A nanobody against a MerR-type helix-turn-helix protein

The starting design is a 123-residue nanobody that sits on a mostly helical surface of an HTH MerR-type domain-containing protein from Candidatus Pelagibacter. All structures and binding effects here are computed, and none has been tested experimentally.

Target: MNKKKKAFKTVGEVCQILGLIDNTTGRNKTYLLRFWEKKFKQAKCSVVYNGRRYYSDDNIKVLHTIKSLLNDEGLTLNKVKMLLNEKKTKTEVDSKNDKYINHEQLKKIKKIISEIKNIL

Starting nanobody: QVKLEESGGGSVQAGGSLRLSCAASGHTFGLQYMGWFRQVPGKEREGVARINTYLGTTWYADSVRDRFTISQDNAKNTVYLQMNSLKLEDTAIYYCTLGTTGRGLIPENFQVWGQGTQVTVSS

The predicted pose of the binder on its target:
């Protein structure tokens, strides 16, 4: 059987999947994806073809994770960058100088990171 | 058009348990947060619990933490609210909601709302 390539998604489709949509205008917030690509090396697309960016399912999983860490867990851009870049044997979320992160939140963050560790 | 259908409400004595269900139908792309709000007549809506349906992570209001549990089915279009150790102050209309963001359980972050189901806790 000739395995069909997984469908890649355009920037606009990724915005729809992630819910990055302006509630008032209905327009995609594509600027957020470009911003995240500048801030996080892991937020890159898989393919650029004819000047257009295309995202794999794995790319979208990473972008979902970035959104959740920023929006749901309230982490700073720098903290998320550190978490995504960190080696598996170390975590910076317990740093004395960081915002308070209680046990329940730490558990959520560890779960979130573990779901994408193989694709970082 | 997305629709939410709640079920499982009713009357129970204090200390008892109820389980609410909410099924989403229609196109839900981008609406990855499902949750529950409640409202006592004359008061503002209050966030209870929500789940990120993609990642499975949860959030609870302090008033229900450790008593209520939110979960979802394998198809990720039905969520459940298990309510244990119910108190008189849990009496309210419970609304299922669906939204694009889940931070802070603010009503403005949830675009789709169910019709509501009554939960009544008696002594």
């Amino acid at each position: 059987m000739n395995k069909k390539k997984k469908a890649f998604k355009t920037v606009g489709e990724v915005c729809q999947i992630l819910g990055l949509i302006d509630n008032t205008t209905g327009r995609n917030k594509t600027y957020l994806l470009r911003f995240w690509e500048k801030k996080f090396k892991q937020a890159k697309c898989s393919v650029v073809y004819n000047g257009r960016r295309y995202y794999s399912d794995d790319n979208i999983k990473v972008l979902h994770t970035i959104k959740s860490l920023l929006n749901d867990e309230g982490l700073t851009l720098n903290k998320v960058k550190m978490l995504l870049n960190e080696k598996k044997t170390k975590t910076e979320v317990d740093s004395k100088n960081d915002k308070y992160i209680n046990h329940e939140q730490l558990k959520k963050i560890k779960k979130i990171i573990s779901e994408i560790k193989n694709i970082l | 058009q997305v629709k939410l259908e709640e079920s499982g409400g009713g009357s129970v004595q204090a200390g008892g348990s109820l389980r609410l269900s909410c099924a989403a139908s229609g196109h839900t792309f981008g609406l990855q947060y499902m949750g529950w709000f409640r409202q006592v007549p004359g008061k503002e809506r209050e966030g209870v619990a929500r789940i990120n349906t993609y990642l499975g992570t949860t959030w609870y209001a302090d008033s229900v933490r450790d008593r209520f549990t939110i979960s979802q089915d394998n198809a990720k279009n039905t969520v459940y609210l298990q309510m244990n150790s119910l108190k008189l102050e849990d009496t309210a209309i419970y609304y299922c909601t669906l939204g694009t963001t889940g931070r802070g359980l603010i009503p403005e972050n949830f675009q789709v709302w169910g019709q509501g189901t009554q939960v009544t806790v008696s002594s």

Numbering runs sequentially along each chain, with no antibody scheme. In CDR1, G30 and Q32 hydrogen-bond to target Q16 and H64, and Y33 to target D72. In CDR2, R50 forms a salt bridge with that same aspartate, while Y54 rests on H64. In CDR3, T100 makes a backbone hydrogen bond with target K67, and R103 lies against target N71. Every replacement is in the nanobody, and each mutant is built from and compared with the baseline, the best design so far.

Problem 1. N52G and Y54R replace CDR2 residues that graze target S68 and rest on H64, respectively. Is the predicted effect on binding a gain, a loss or neutral?

Solution. A large loss, with no reliable pose. Arginine may suit the histidine less than an aromatic ring does, and glycine may loosen the loop.

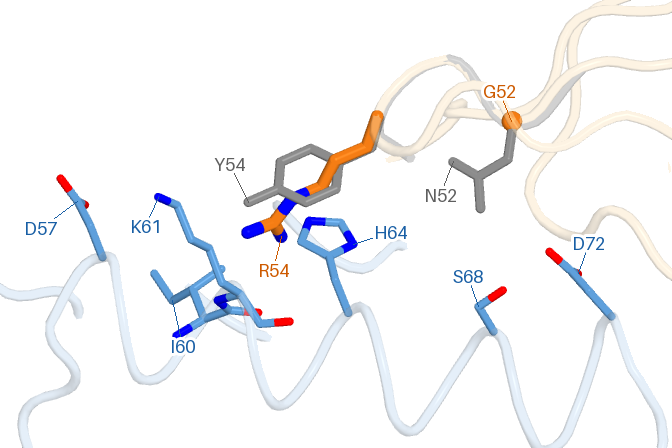
Y54R and N52G overlaid on the baseline pose near target K61, H64 and S68, with old side chains gray, new ones orange and target residues blue. These views use one predicted model apiece and draw its polar contacts as dashes; some don't hold up in repeat predictions, and the text doesn't count them.

Problem 2. G30E alters the residue whose backbone bonds to target Q16, and Y54F removes the hydroxyl from the ring on H64. Should we worry about binding?

Solution. Yes, it is predicted to worsen, and the placement becomes uncertain. The ring survives, so the cost could lie in the missing hydroxyl or in giving up glycine's flexibility.

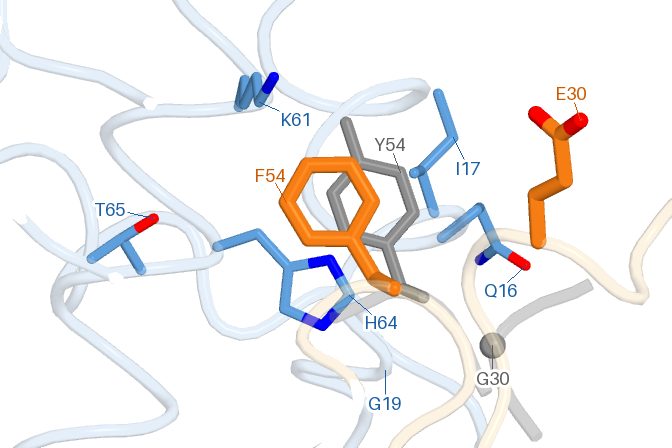
Y54F and G30E near target Q16, I17 and H64.

Problem 3. Q32I and Y54R replace a hydrogen-bond partner and a packing partner of target H64. Does this mutant at least match the baseline?

Solution. No, its predicted binding falls short, and no clear pose emerges. Disturbing both contacts with the histidine together may be too much.

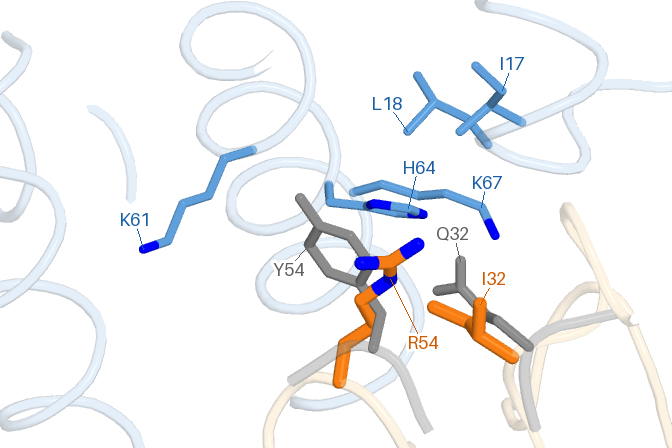
Y54R and Q32I near target K61, H64 and K67.

Problem 4. Y54K replaces the ring on target H64, and G56Y enlarges a CDR2 residue with no consistent contact. Could this cost some grip?

Solution. Yes, the modeled grip loosens sharply, leaving the pose unresolved. Lysine may be unwelcome near target K61, or tyrosine may strain the loop.

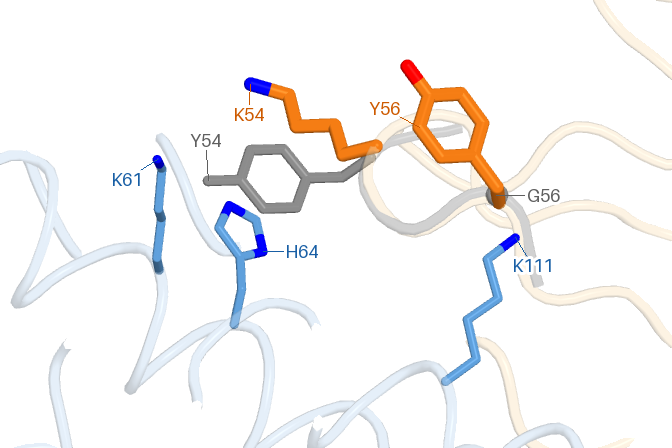
Y54K and G56Y overlaid on the baseline pose near target K61, H64 and K111.

Problem 5. Y54M and R103K change the residues lying against target H64 and N71, respectively. Is the prediction gain, loss or neutral?

Solution. Loss, without a dependable pose. Hydrophobicity and positive charge are retained, so the flat shapes of the ring and guanidinium group may matter.

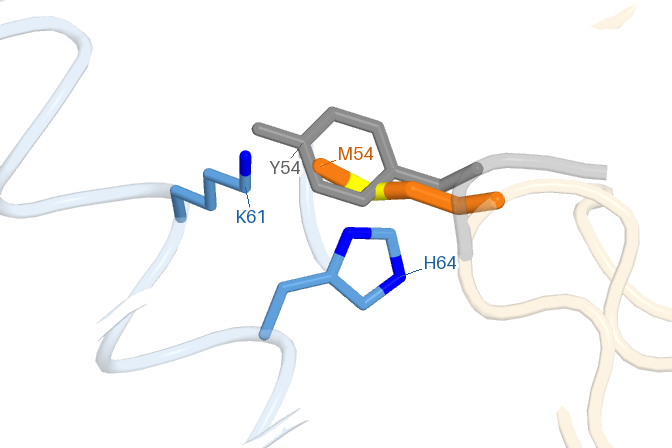
Y54M near target K61 and H64.

Problem 6. Q32L replaces the glutamine bonded to target H64, and T57S trims a CDR2 residue that brushes I112. Is there reason for concern?

Solution. Yes, weaker binding is expected, and the model cannot settle on a pose. Leucine cannot make glutamine's side-chain hydrogen bond, which may matter in this arrangement.

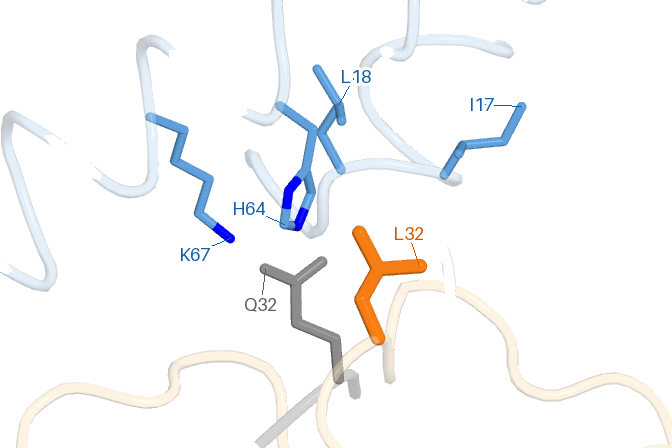
Q32L near target I17, H64 and K67.

Problem 7. G30Y, Q32L and R50Y replace residues bonded to target Q16, H64 and D72, respectively. Does the mutant keep up with the baseline?

Solution. No, it is predicted to bind less well, with its position in doubt. Losing the salt bridge is a plausible cause, though the three effects cannot be separated.

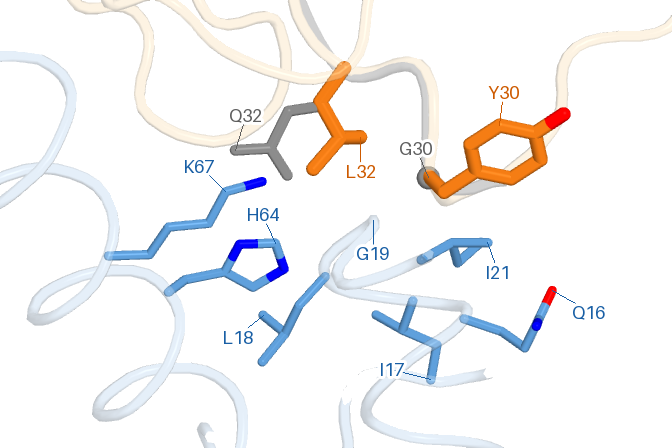
Q32L and G30Y overlaid on the baseline pose near target Q16, I17 and H64.

Problem 8. Y33D replaces the tyrosine that bonds to and leans on target D72, and T58L changes a CDR2 residue just reaching K108. Might the grip suffer?

Solution. Yes, the computed grip weakens and no trustworthy pose remains. The new aspartate probably repels D72.

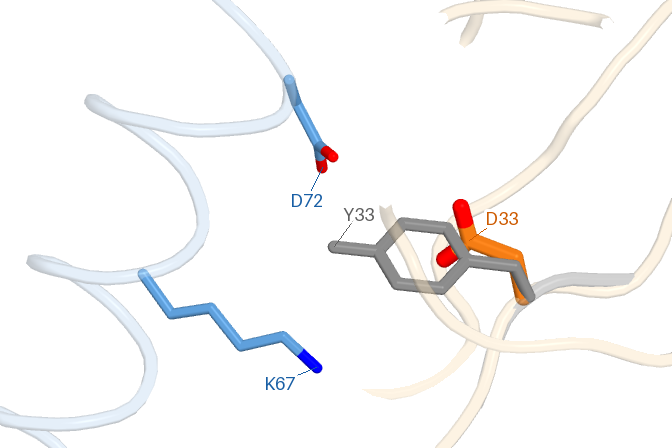
Y33D overlaid on the baseline pose near target K67 and D72.

Problem 9. T58W enlarges the threonine grazing target K108, and T100L replaces the one with a backbone bond to K67. Is the prediction gain, loss or neutral?

Solution. Gain, and this becomes the baseline. In a shifted pose, W58 lies against target E104, Q105 and K108, with a backbone hydrogen bond to Q105, while L100 meets G19. Nanobody F29 gains target I17, G30 bonds to K67, and Q32 packs against S68. The broad indole plausibly covers long side chains that threonine hardly reaches, though leucine may contribute too.

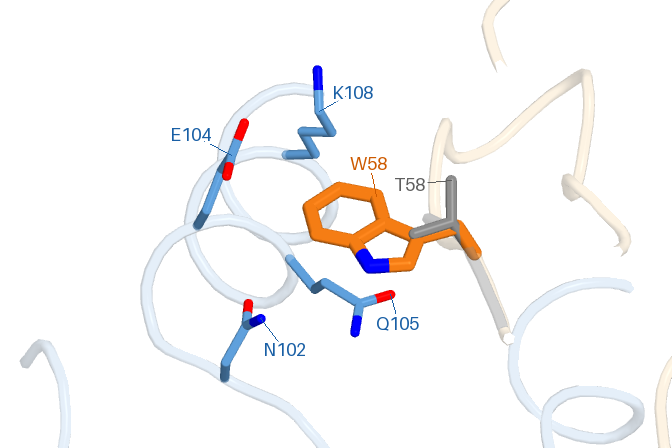
T58W near target E104, Q105 and K108, with the two designs superimposed.

Problem 10. Y33D, N52S and L55D come together. Y33 now bonds to the backbone of target S68 and N71, N52 skims S68 and D72, and CDR2's L55 nestles against S68, L69 and I112. Should we fear for binding?

Solution. Yes, it is predicted to worsen greatly, with no credible pose. Burying a charge against leucine and isoleucine is likely costly, as is losing the tyrosine's bonds.

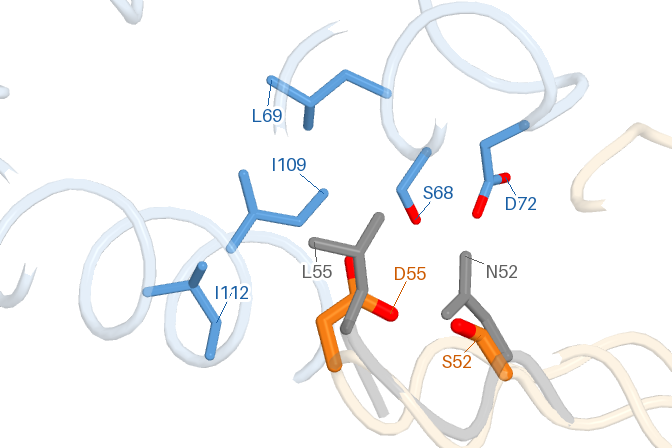
L55D and N52S overlaid on the baseline pose near target S68, L69 and I112.

Problem 11. F29A removes a CDR1 ring touching target I17 and H64. R103L replaces an arginine that bonds to the backbone of L70, N71 and L75. Is the result at least as good as the baseline?

Solution. No, predicted binding declines and the pose is indeterminate. Alanine probably leaves a gap, and leucine's side chain cannot donate hydrogen bonds.

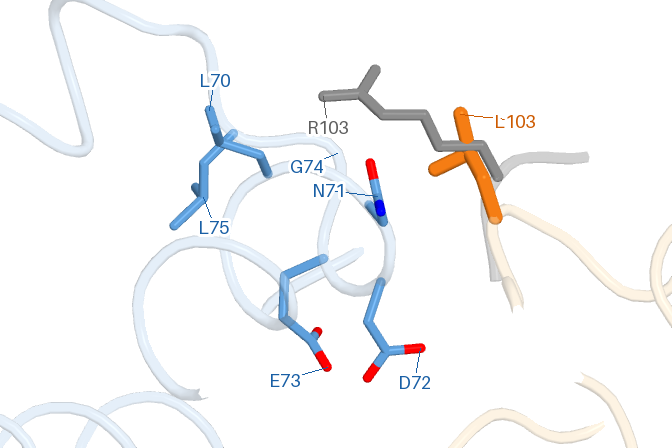
R103L near target L70, N71 and L75.

Problem 12. F29I replaces the ring on target I17 and H64, and L100Y replaces the leucine on G19. Could the nanobody lose some hold?

Solution. No, the modeled hold tightens, and both replacements are kept. I29 retains I17, while Y100 spans target G19 and I21 and makes a backbone bond with K67. As the pose shifts, Y33 regains D72 and T57 meets K108, although G30 lets go of K67 and Q32 of S68. Tyrosine's wider reach may help, but it is not tested alone.

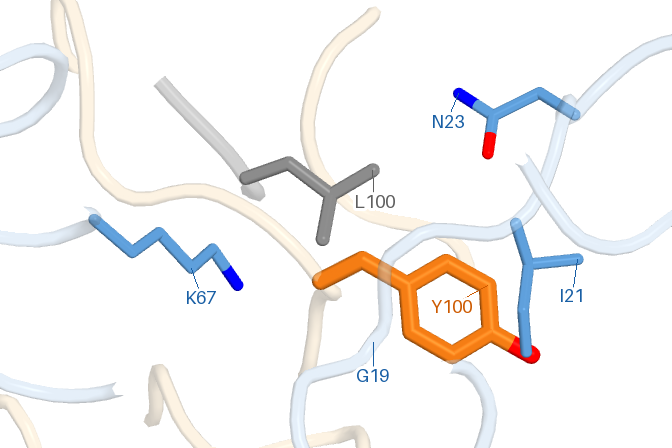
L100Y near target G19, I21 and K67.

Problem 13. Y33T and R103T shorten the residues engaging target D72 and N71, respectively. Is the prediction gain, loss or neutral?

Solution. A heavy loss, with no convincing placement. Threonine is probably too short to stand in for either side chain.

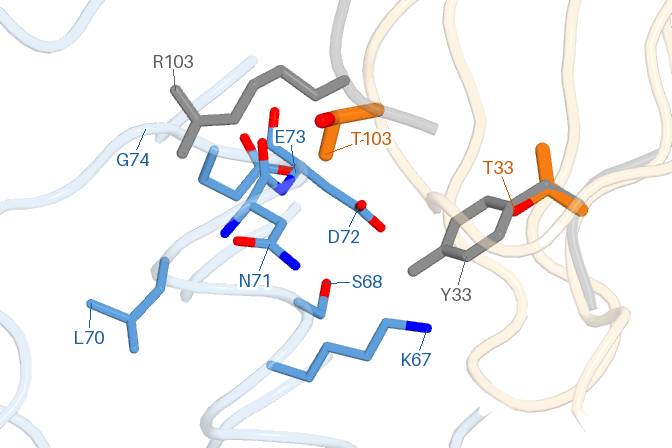
R103T and Y33T overlaid on the baseline pose near target N71, D72 and E73.

Problem 14. I29L, Y33W and Y100M alter the residues on target I17, on D72, and on G19 and I21, respectively. Is binding at risk?

Solution. Yes, it is expected to be much weaker. W33 keeps D72, but L29 has no lasting contact and M100 loses I21. The nanobody moves, giving Y54 bonds to target K61 and T65 while T57 leaves K108 and I112 and W58 loses its backbone bond to K108. The lost packing likely outweighs the new bonds.

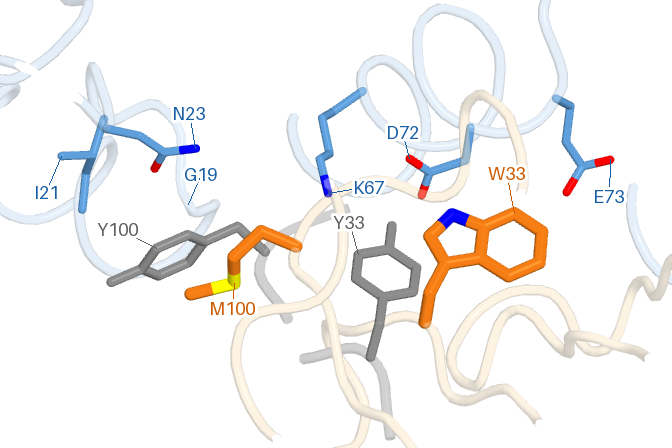
Y100M and Y33W near target G19, I21 and D72.

Problem 15. Y54P and R103F replace the residues resting on target H64 and N71. Does this mutant equal the baseline?

Solution. No, the prediction falls far short and offers no firm pose. Proline may distort CDR2, and phenylalanine lacks arginine's charge near target D72 and E73.

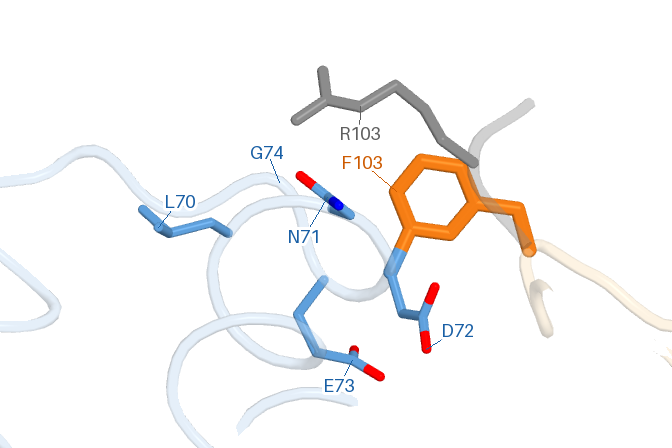
R103F near target N71, D72 and E73.

Problem 16. G30R changes a glycine skimming target Q16 through G19, and E108Y changes a CDR3 glutamate just reaching N23. Could the grip slip?

Solution. Yes, the predicted grip is far looser. R30 only grazes I17, while Y108 hydrogen-bonds to target N23 and T24. The pose changes, and despite new contacts around D72 and E73, T57 again leaves K108 and I112 and W58 loses its backbone bond. As in Problem 14, extra hydrogen bonds seem not to repay loosening that patch.

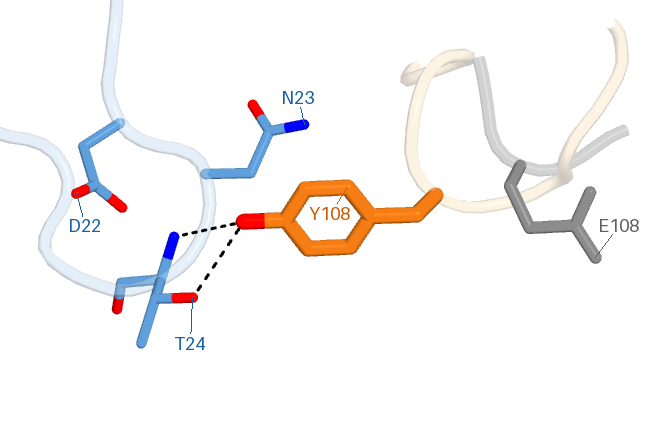
E108Y near target D22, N23 and T24.

Problem 17. I29F, Q32F and N52D replace a residue touching target I17, one bonded to H64 and one bonded to D72, respectively. Is the prediction gain, loss or neutral?

Solution. A large gain, and all three are carried forward. In a new pose, F29 covers target I17, D57 and I60, and its neighbor L31 settles on I17, I60 and K61. D52 bonds to H64 despite sitting near the like-charged D72, and F32 has no persistent contact. Y54 leaves H64, and Y100 leaves G19 and I21. Fuller hydrophobic packing and a substitute partner for the histidine may explain the gain, though no single replacement can be credited.

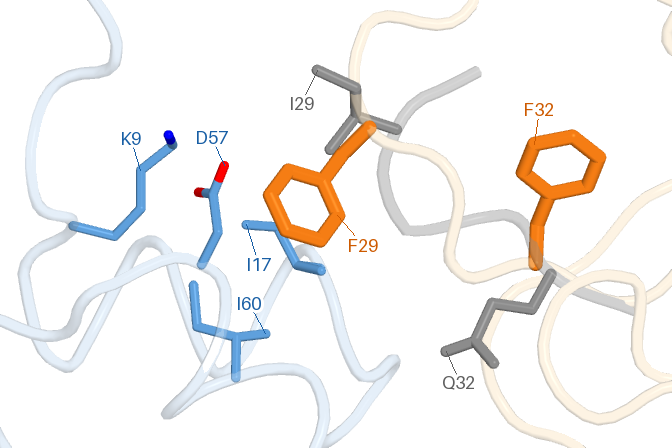
I29F and Q32F near target I17, D57 and I60, with the two designs superimposed.

Problem 18. R50T replaces the arginine salt-bridged to target D72, and G102A adds a methyl to a CDR3 residue grazing it. Should we be uneasy?

Solution. Yes, predicted binding drops steeply and the pose is no longer well defined. Removing the positive charge probably leaves nanobody D52 and target D72 repelling each other, and alanine may add crowding.

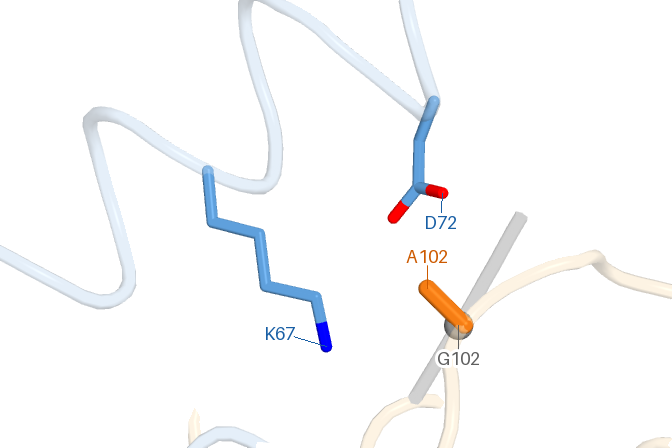
G102A near target K67 and D72.

The best design is the mutant from Problem 17. It carries Q32F, N52D, T58W and T100Y, has a confidently modeled interface, and is predicted to bind far better than the start.

Final nanobody: QVKLEESGGGSVQAGGSLRLSCAASGHTFGLFYMGWFRQVPGKEREGVARIDTYLGTWWYADSVRDRFTISQDNAKNTVYLQMNSLKLEDTAIYYCTLGYTGRGLIPENFQVWGQGTQVTVSS

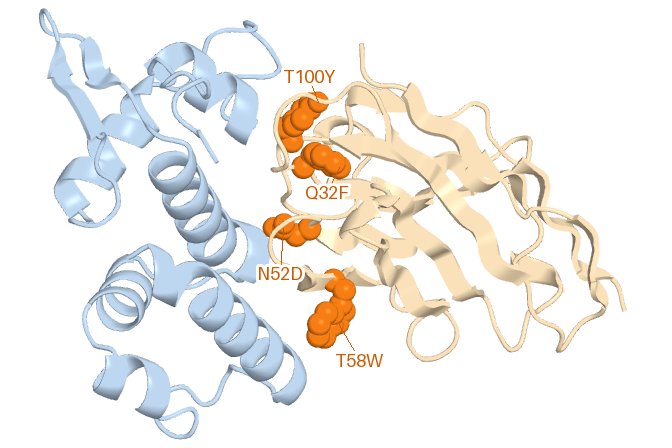
The final complex, with the target pale blue, the nanobody pale orange and side chains that differ from the start as orange spheres.

The predictions favor hydrophobic cover at two places on this target. Nanobody F29 and L31 cover target I17 and I60, while L55, T57 and a large aromatic at 58 cover the stretch from E104 to I112, helped by a salt bridge from framework R65 to E104. Between them, target D72 favors the positive charge of R50 and the hydrogen bond of Y33, and target H64 takes a polar partner, here D52. Y54 packs against target K61 and E115, while Y100 and R103 make backbone bonds with K67 and D72.

The predictions discourage shrinking positions 29 or 33, putting acid at 33 or 55, and trading the packing on target K108 and I112 for hydrogen bonds elsewhere. Every mutant replacing G30, Y33, R50, Y54 or R103 fares worse in the models, but always alongside another replacement, so keeping each is a precaution rather than a proven requirement.